# Fitting a minibinder to a Paraburkholderia terrae hydrolase

The chemical problem at this site was to cover a broad nonpolar patch while accommodating the arginine and lysine side chains around its rim. The target was an SGNH/GDSL hydrolase family protein from Paraburkholderia terrae, possibly a single domain of it, and the binder had 64 residues. All structures and changes in binding came from prediction, not from experiment.

Target sequence: MRSEFRVLFVGNSYTTRNDMPTMLARLLEAGIPDMQVKVDVLAFGGASLAAHWNRGEVQKRLAAQKWNAVVLQDQSTRPLRALKSMQEHVRRFVDEIQISGAKPYLYMTWARKNDPASQANIVTAFQGLAKVTGARVIPVGLA

Starting binder: MTLEELESYYQIALQIIKDYVDDNGKIKPRPLSKKEYEELFGKNAKNAERLYKKLALEVEKANQ

Predicted complex (target, then binder):
């Protein structure tokens, strides 16, 4: 068997839409020939990272096997409405992921269509999260 | 799938690959055929081709 690269996705429908984990695996296998990319998804409707932390399933999954990357996605309102809690839970997951030997990535979300004026504040919140936690923030699209 | 979503997937892939090169050394992204773009991305194949070619160039920079 060739080398395996394991990616764990943690989020909600933003993580699962368009079959993103599978599409990402195909992109990674094209970019790193001879690599077999394996993905797994922990997602449920409306989930925040606080909810994921309190369930404990991500921590169990990190302990059960080796991961190369973990992609974190918080609930879309949290950068504006619960930023301190978001920062704390991202920090907790980043610490756990790094202790497990994996690299953490933070998927940036966007403002809901009924509040488009908040987009700049969301970008600012994610830039702050990167600074405070050390997670690599992945921007989602540019207007 | 929107262009923003497609771009985010490429940015995730690009960052993961850059970190992989930092840890494990140089790689050469595989070229994709027109058929592969269509199979992977459907109606977004033209945009995906542009973005994957950009990804491959960024990886070559990281190799240096």
């Amino acid at each position: 068997m060739r080398s395996e690269f394991r990616v764990l996705f943690v989020g909600n429908s933003y993580t699962t839409r368009n079959d993103m984990p599978t599409m990402l695996a195909r992109l990674l296998e094209a970019g790193i020939p001879d690599m077999q990319v394996k993905v797994d998804v922990l997602a449920f409707g409306g989930a925040s990272l606080a909810a994921h932390w309190n369930r404990g399933e991500v921590q169990k999954r990190l302990a059960a096997q080796k991961w190369n990357a973990v992609v974190l996605q918080d609930q879309s309102t949290r950068p504006l409405r619960a930023l301190k809690s978001m920062q704390e839970h991202v920090r907790r997951f980043v610490d756990e992921i790094q202790i497990s030997g994996a690299k953490p990535y933070l998927y940036m979300t966007w403002a809901r269509k009924n509040d488009p004026a908040s987009q700049a504040n969301i970008v600012t919140a994610f830039q702050g999260l990167a600074k405070v936690t050390g997670a690599r923030v992945i921007p989602v699209g540019l207007a | 799938m929107t262009l923003e979503e497609l771009e985010s997937y490429y940015q995730i892939a690009l960052q993961i690959i850059k970190d992989y090169v930092d840890d494990n050394g140089k790689i050469k992204p595989r070229p994709l055929s027109k058929k592969e773009y269509e199979e992977l991305f459907g109606k977004n194949a033209k945009n995906a081709e542009r973005l994957y070619k950009k990804l491959a160039l960024e990886v070559e920079k990281a190799n240096q």

The binder's first helix lay across helices and strands of the target, while a loop and the other two helices met the region around target Met23 to Ile32. Each mutant changed one binder residue and was compared with the baseline, the best design up to that point.

## Phe41 to Met

Changing Phe41 to Met reduced predicted binding. From helix 2, the phenyl ring had rested against target Met23 and Leu27, whereas methionine reached only Met23. Binder Arg30 also stopped packing against target Ala30. A thin, flexible chain probably covered this nonpolar surface less well than a ring.

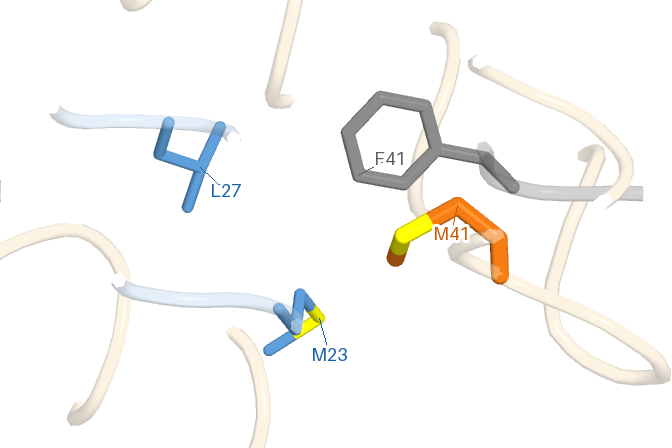
Binder Phe41 to Met beside target Met23 and Leu27, with the old side chain gray, the new one orange and target residues blue. In every panel, a dashed line is a polar contact in that particular model; the text follows the consensus of the predictions, so the two can differ.

## Gln15 to Val

Gln15 to Val left predicted binding essentially unchanged. Valine in helix 1 kept glutamine's contacts with target Tyr105 and Arg136, suggesting that the amide contributed little. Binder Pro29 lost touch with target Gly31 at no evident cost.

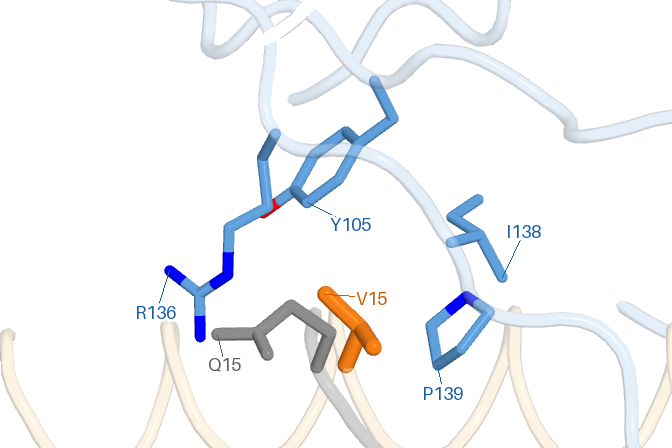
Binder Gln15 to Val with target Tyr105, Arg136, Ile138 and Pro139.

## Arg30 to Ser

The Arg30 to Ser mutant was a poorer predicted binder. This loop position kept its backbone hydrogen bond to target Ala30 but no longer packed against that residue, and binder Pro29 left target Gly31. Arginine's long aliphatic stem may have helped seat the loop.

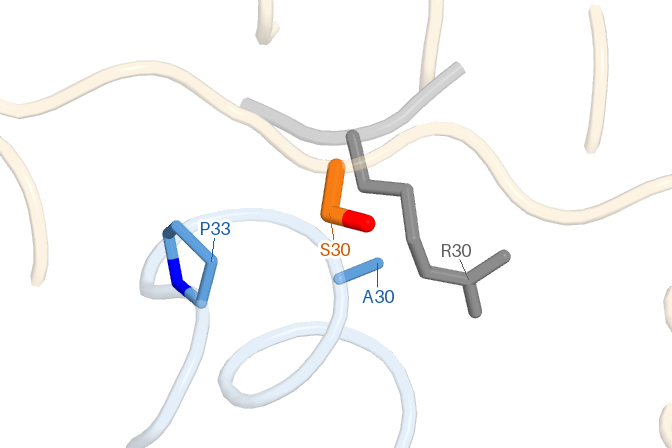
Binder Arg30 to Ser with target Ala30 and Pro33.

## Lys28 to Ser

Lys28 to Ser improved predicted binding and became part of the baseline. Both lysine and serine only grazed target Gly31 and Pro33 from the loop, so the contacts did not explain the gain.

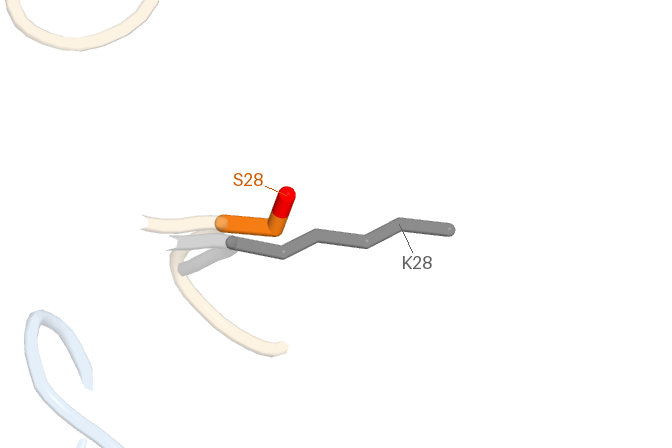
Binder Lys28 to Ser, with no target residue near enough to be drawn.

## Leu32 to Gly

Replacing Leu32 with Gly was expected to hurt badly. Leucine had covered target Ala30, while glycine made no lasting contact. Farther away, binder Tyr9 lost its hydrogen bond to the backbone of target Arg17, and binder Glu5 met target Trp110. Removing the side chain probably both exposed nonpolar surface and loosened the loop.

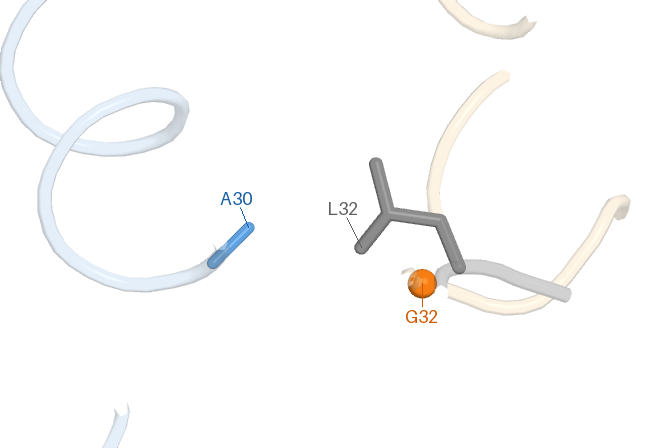
Binder Leu32 to Gly with target Ala30.

## Ile12 to Leu

Ile12 to Leu made no appreciable difference to predicted binding. This helix 1 position kept target Leu24 and Ile138 as partners but traded Tyr107 for Val71 and Tyr105. Binder Gln11 and Phe41 picked up target Pro139 and Arg26, respectively, while binder Ser8 left target Val140. The hydrophobic pocket apparently accepted either isomer, and isoleucine stayed.

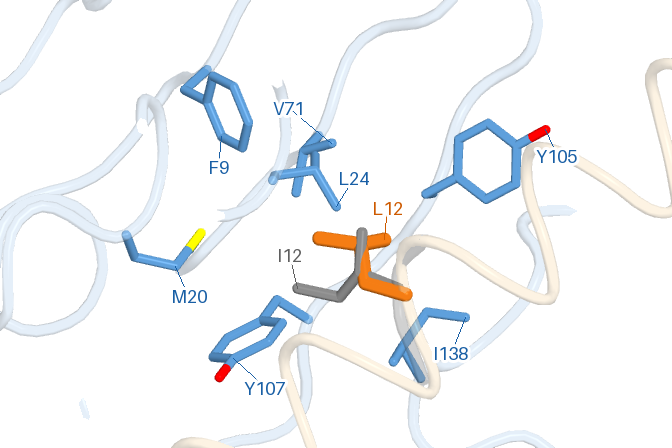
Binder Ile12 to Leu among target Phe9, Met20, Leu24, Val71, Tyr105, Tyr107 and Ile138.

## Ile27 to Asn

Predicted binding fell with Ile27 to Asn. The new loop residue still touched target Ile32 and added a hydrogen bond to the backbone of target Gly31. However, binder Ser8 and Pro29 lost their packing, and binder Tyr9 its bond to target Arg17. The added bond probably could not repay the cost of putting an amide against a nonpolar neighbor.

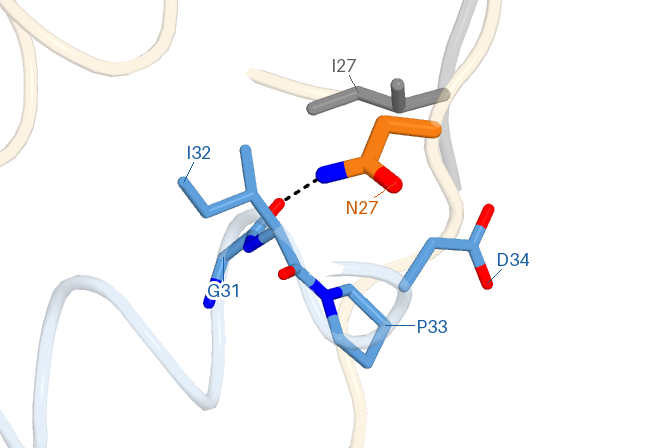
Binder Ile27 to Asn with target Gly31, Ile32, Pro33 and Asp34.

## Tyr10 to Phe

Tyr10 to Phe gave a better predicted binder and joined Ser28 in the baseline. Either ring lay against target Leu27 from helix 1. The tyrosine hydroxyl had no hydrogen bond to the target, so removing it may have made the ring easier to bury.

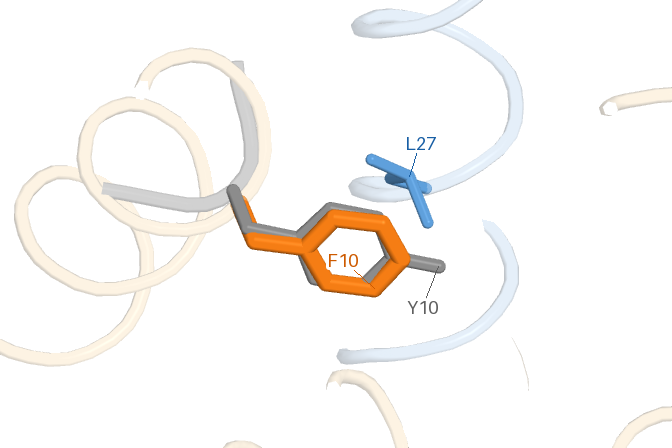
Binder Tyr10 to Phe with target Leu27.

## Gln11 to Ile

With Gln11 changed to Ile, predicted binding was sharply reduced. Glutamine in helix 1 had only brushed target Ile138, Pro139 and Ala143. Isoleucine settled against Ile138, but the binder shifted: its Tyr9 lost target Asn18, and its Arg30 lost the backbone bond to target Ala30. The branched side chain seemed to gain local packing at the expense of the wider fit.

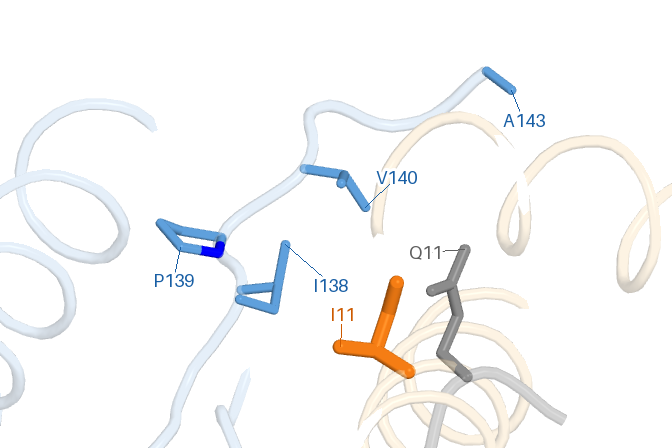
Binder Gln11 to Ile with target Ile138, Pro139, Val140 and Ala143.

## Tyr52 to Leu

The Tyr52 to Leu mutant was a much poorer predicted binder. Reaching from helix 3, tyrosine had packed against target Leu27 and Ala30 and hydrogen-bonded to the Ala30 backbone. Leucine kept none of this, presumably because it was shorter and lacked a hydroxyl.

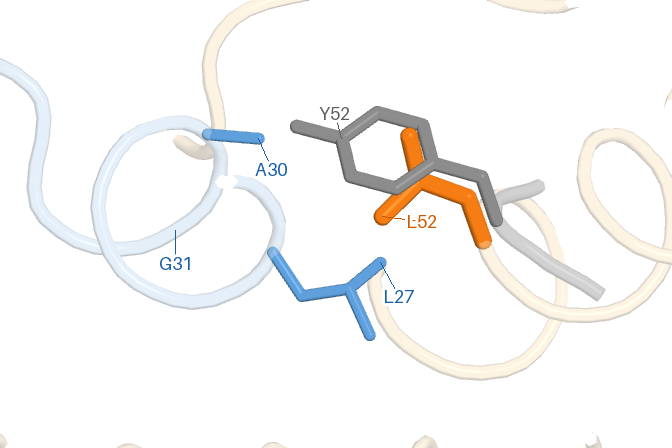
Binder Tyr52 to Leu with target Leu27, Ala30 and Gly31.

## Glu7 to Tyr

Glu7 to Tyr was expected to hurt severely. Glutamate in helix 1 had touched target Ala143. The mutant bound in a different modelled pose, with tyrosine against target Phe5, Asn68 and Lys103 and hydrogen-bonded to the Asn68 backbone. These contacts thus belonged to another arrangement and did not add to the original interface.

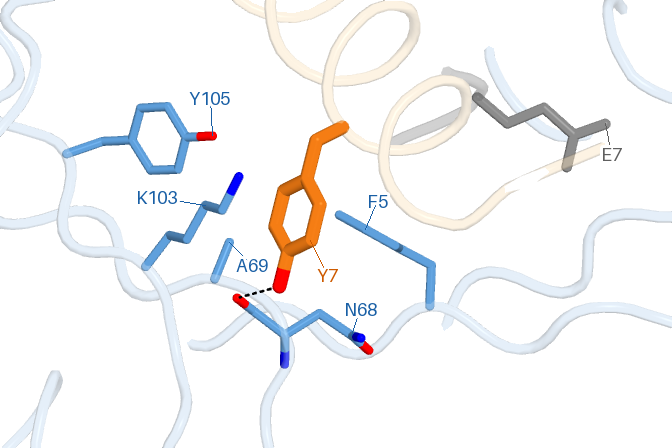
Binder Glu7 to Tyr with target Phe5, Asn68, Ala69, Lys103 and Tyr105, the old binder laid onto the new pose.

## Leu40 to Ile

Predicted binding improved with Leu40 to Ile, which was carried forward alongside Phe10 and Ser28. Both isomers packed against target Arg26 from helix 2. Isoleucine may have fitted the arginine's aliphatic stem better, though the unchanged partner left the reason uncertain.

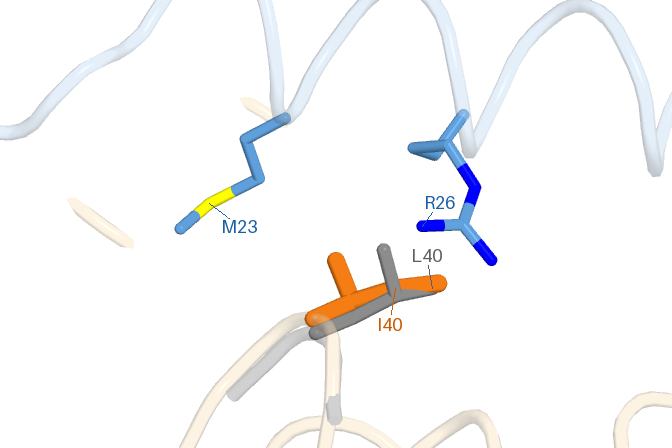
Binder Leu40 to Ile with target Met23 and Arg26.

## Ile40 to Thr

Changing the new Ile40 to Thr greatly reduced predicted binding. Threonine touched target Met23 as well as Arg26, but binder Tyr9 lost its packing and hydrogen bond with target Asn18. Since threonine shares isoleucine's beta branch, the position seemed to need the nonpolar bulk common to leucine and isoleucine.

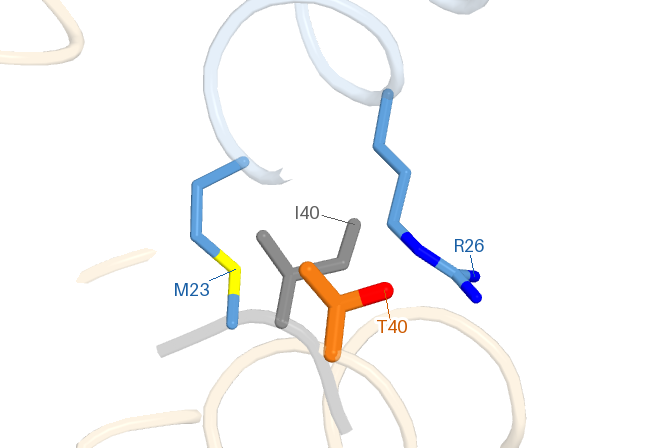
Binder Ile40 to Thr with target Met23 and Arg26.

## Tyr9 to Val

After Tyr9 to Val, predicted binding stayed about level. Tyrosine in helix 1 had hydrogen-bonded to target Asn18 and packed against Asn18, Met20 and Met23, while valine met target Met20 and Leu24. Binder Glu4 gained a backbone hydrogen bond to target Trp110, and packing shifted around binder Ser8, Gln11 and Ile12. These adjustments may have offset the missing ring. The baseline kept tyrosine.

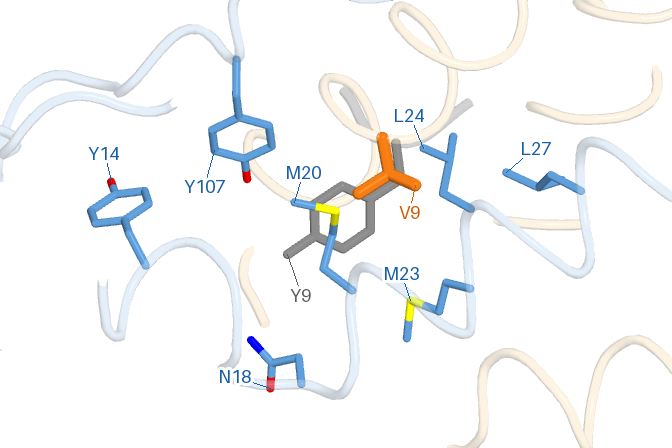
Binder Tyr9 to Val among target Tyr14, Asn18, Met20, Met23, Leu24, Leu27 and Tyr107.

## Ile16 to Val

Ile16 to Val produced a far poorer predicted binder. Valine, in helix 1, still touched target Phe5, Leu28 and Tyr105, but with one carbon fewer it probably underfilled that pocket. Nearby, binder Ile12 traded target Ile138 for Val71, binder Gln11 left target Pro139, and binder Ser8 gained packing against target Tyr107.

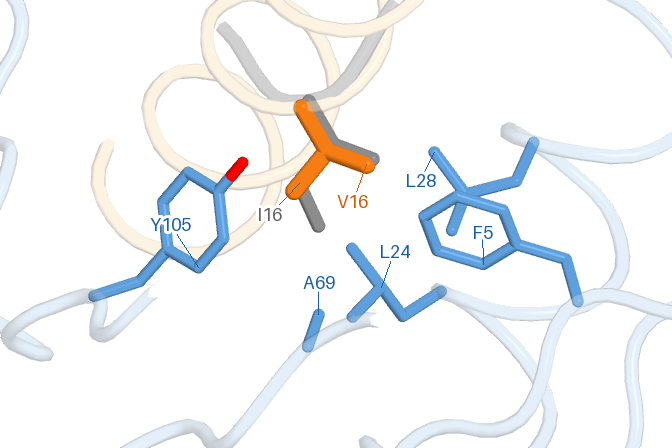
Binder Ile16 to Val among target Phe5, Leu24, Leu28, Ala69 and Tyr105.

## Gln15 to Ser

Predicted binding was effectively unchanged by Gln15 to Ser, and the change was not kept. Serine retained target Tyr105 but no longer reached Arg136. Together with the valine mutant, this suggested a position that demanded little of its side chain.

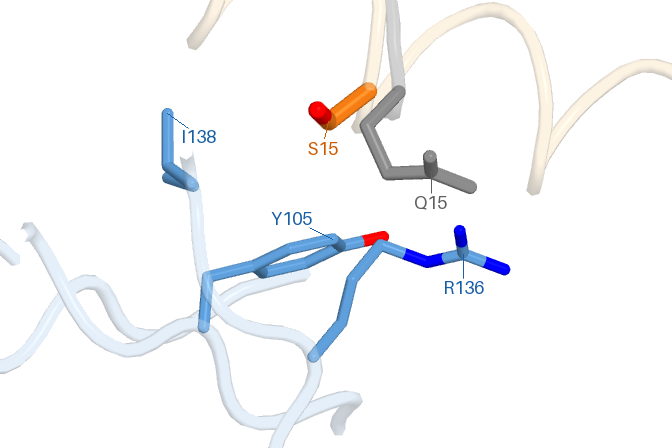
Binder Gln15 to Ser with target Tyr105, Arg136 and Ile138.

## The resulting design

The best design combined Tyr10 to Phe, Lys28 to Ser and Leu40 to Ile. It was a far better predicted binder than the start, and its interface was modelled with confidence.

Final binder: MTLEELESYFQIALQIIKDYVDDNGKISPRPLSKKEYEEIFGKNAKNAERLYKKLALEVEKANQ

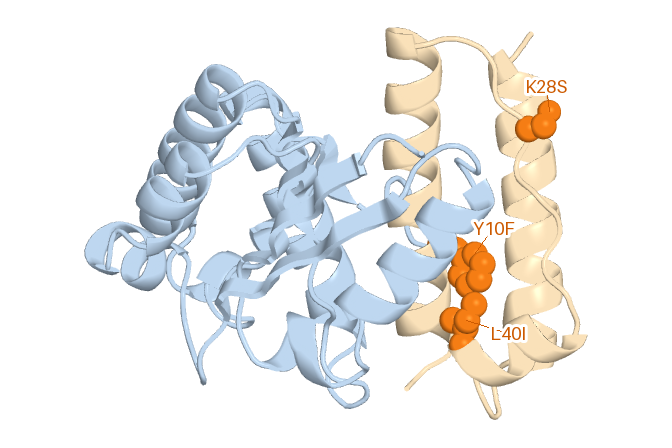
The whole final complex, with the target pale blue, the binder pale orange and the side chains that differ from the start as orange spheres.

## What the predictions favored at this site

The predictions favored well-filled nonpolar contacts along binder helix 1: isoleucine at 16 against target Phe5, Leu28 and Tyr105, isoleucine or leucine at 12, and phenylalanine at 10 against target Leu27. Beyond that helix they favored nonpolar Ile27, Leu32, Ile40 and Phe41 on the binder, the long Arg30 and a small serine at 28. Binder Tyr52 supplied both a ring and a hydroxyl to meet target Ala30.

At the rim, binder Glu5, Asp19 and Asp23 formed salt bridges with target Arg17, Arg136 and Lys103, respectively. These positions were never varied, so their contribution remained untested. Binder positions 9 and 15 tolerated the smaller residues tried.

The changes to avoid were those that trimmed nonpolar packing at binder positions 16, 32, 41 or 52, put polar side chains at 27 or 40, or displaced the binder, as tyrosine at 7 and isoleucine at 11 did. A new contact was not enough to improve predicted binding when the surrounding fit suffered.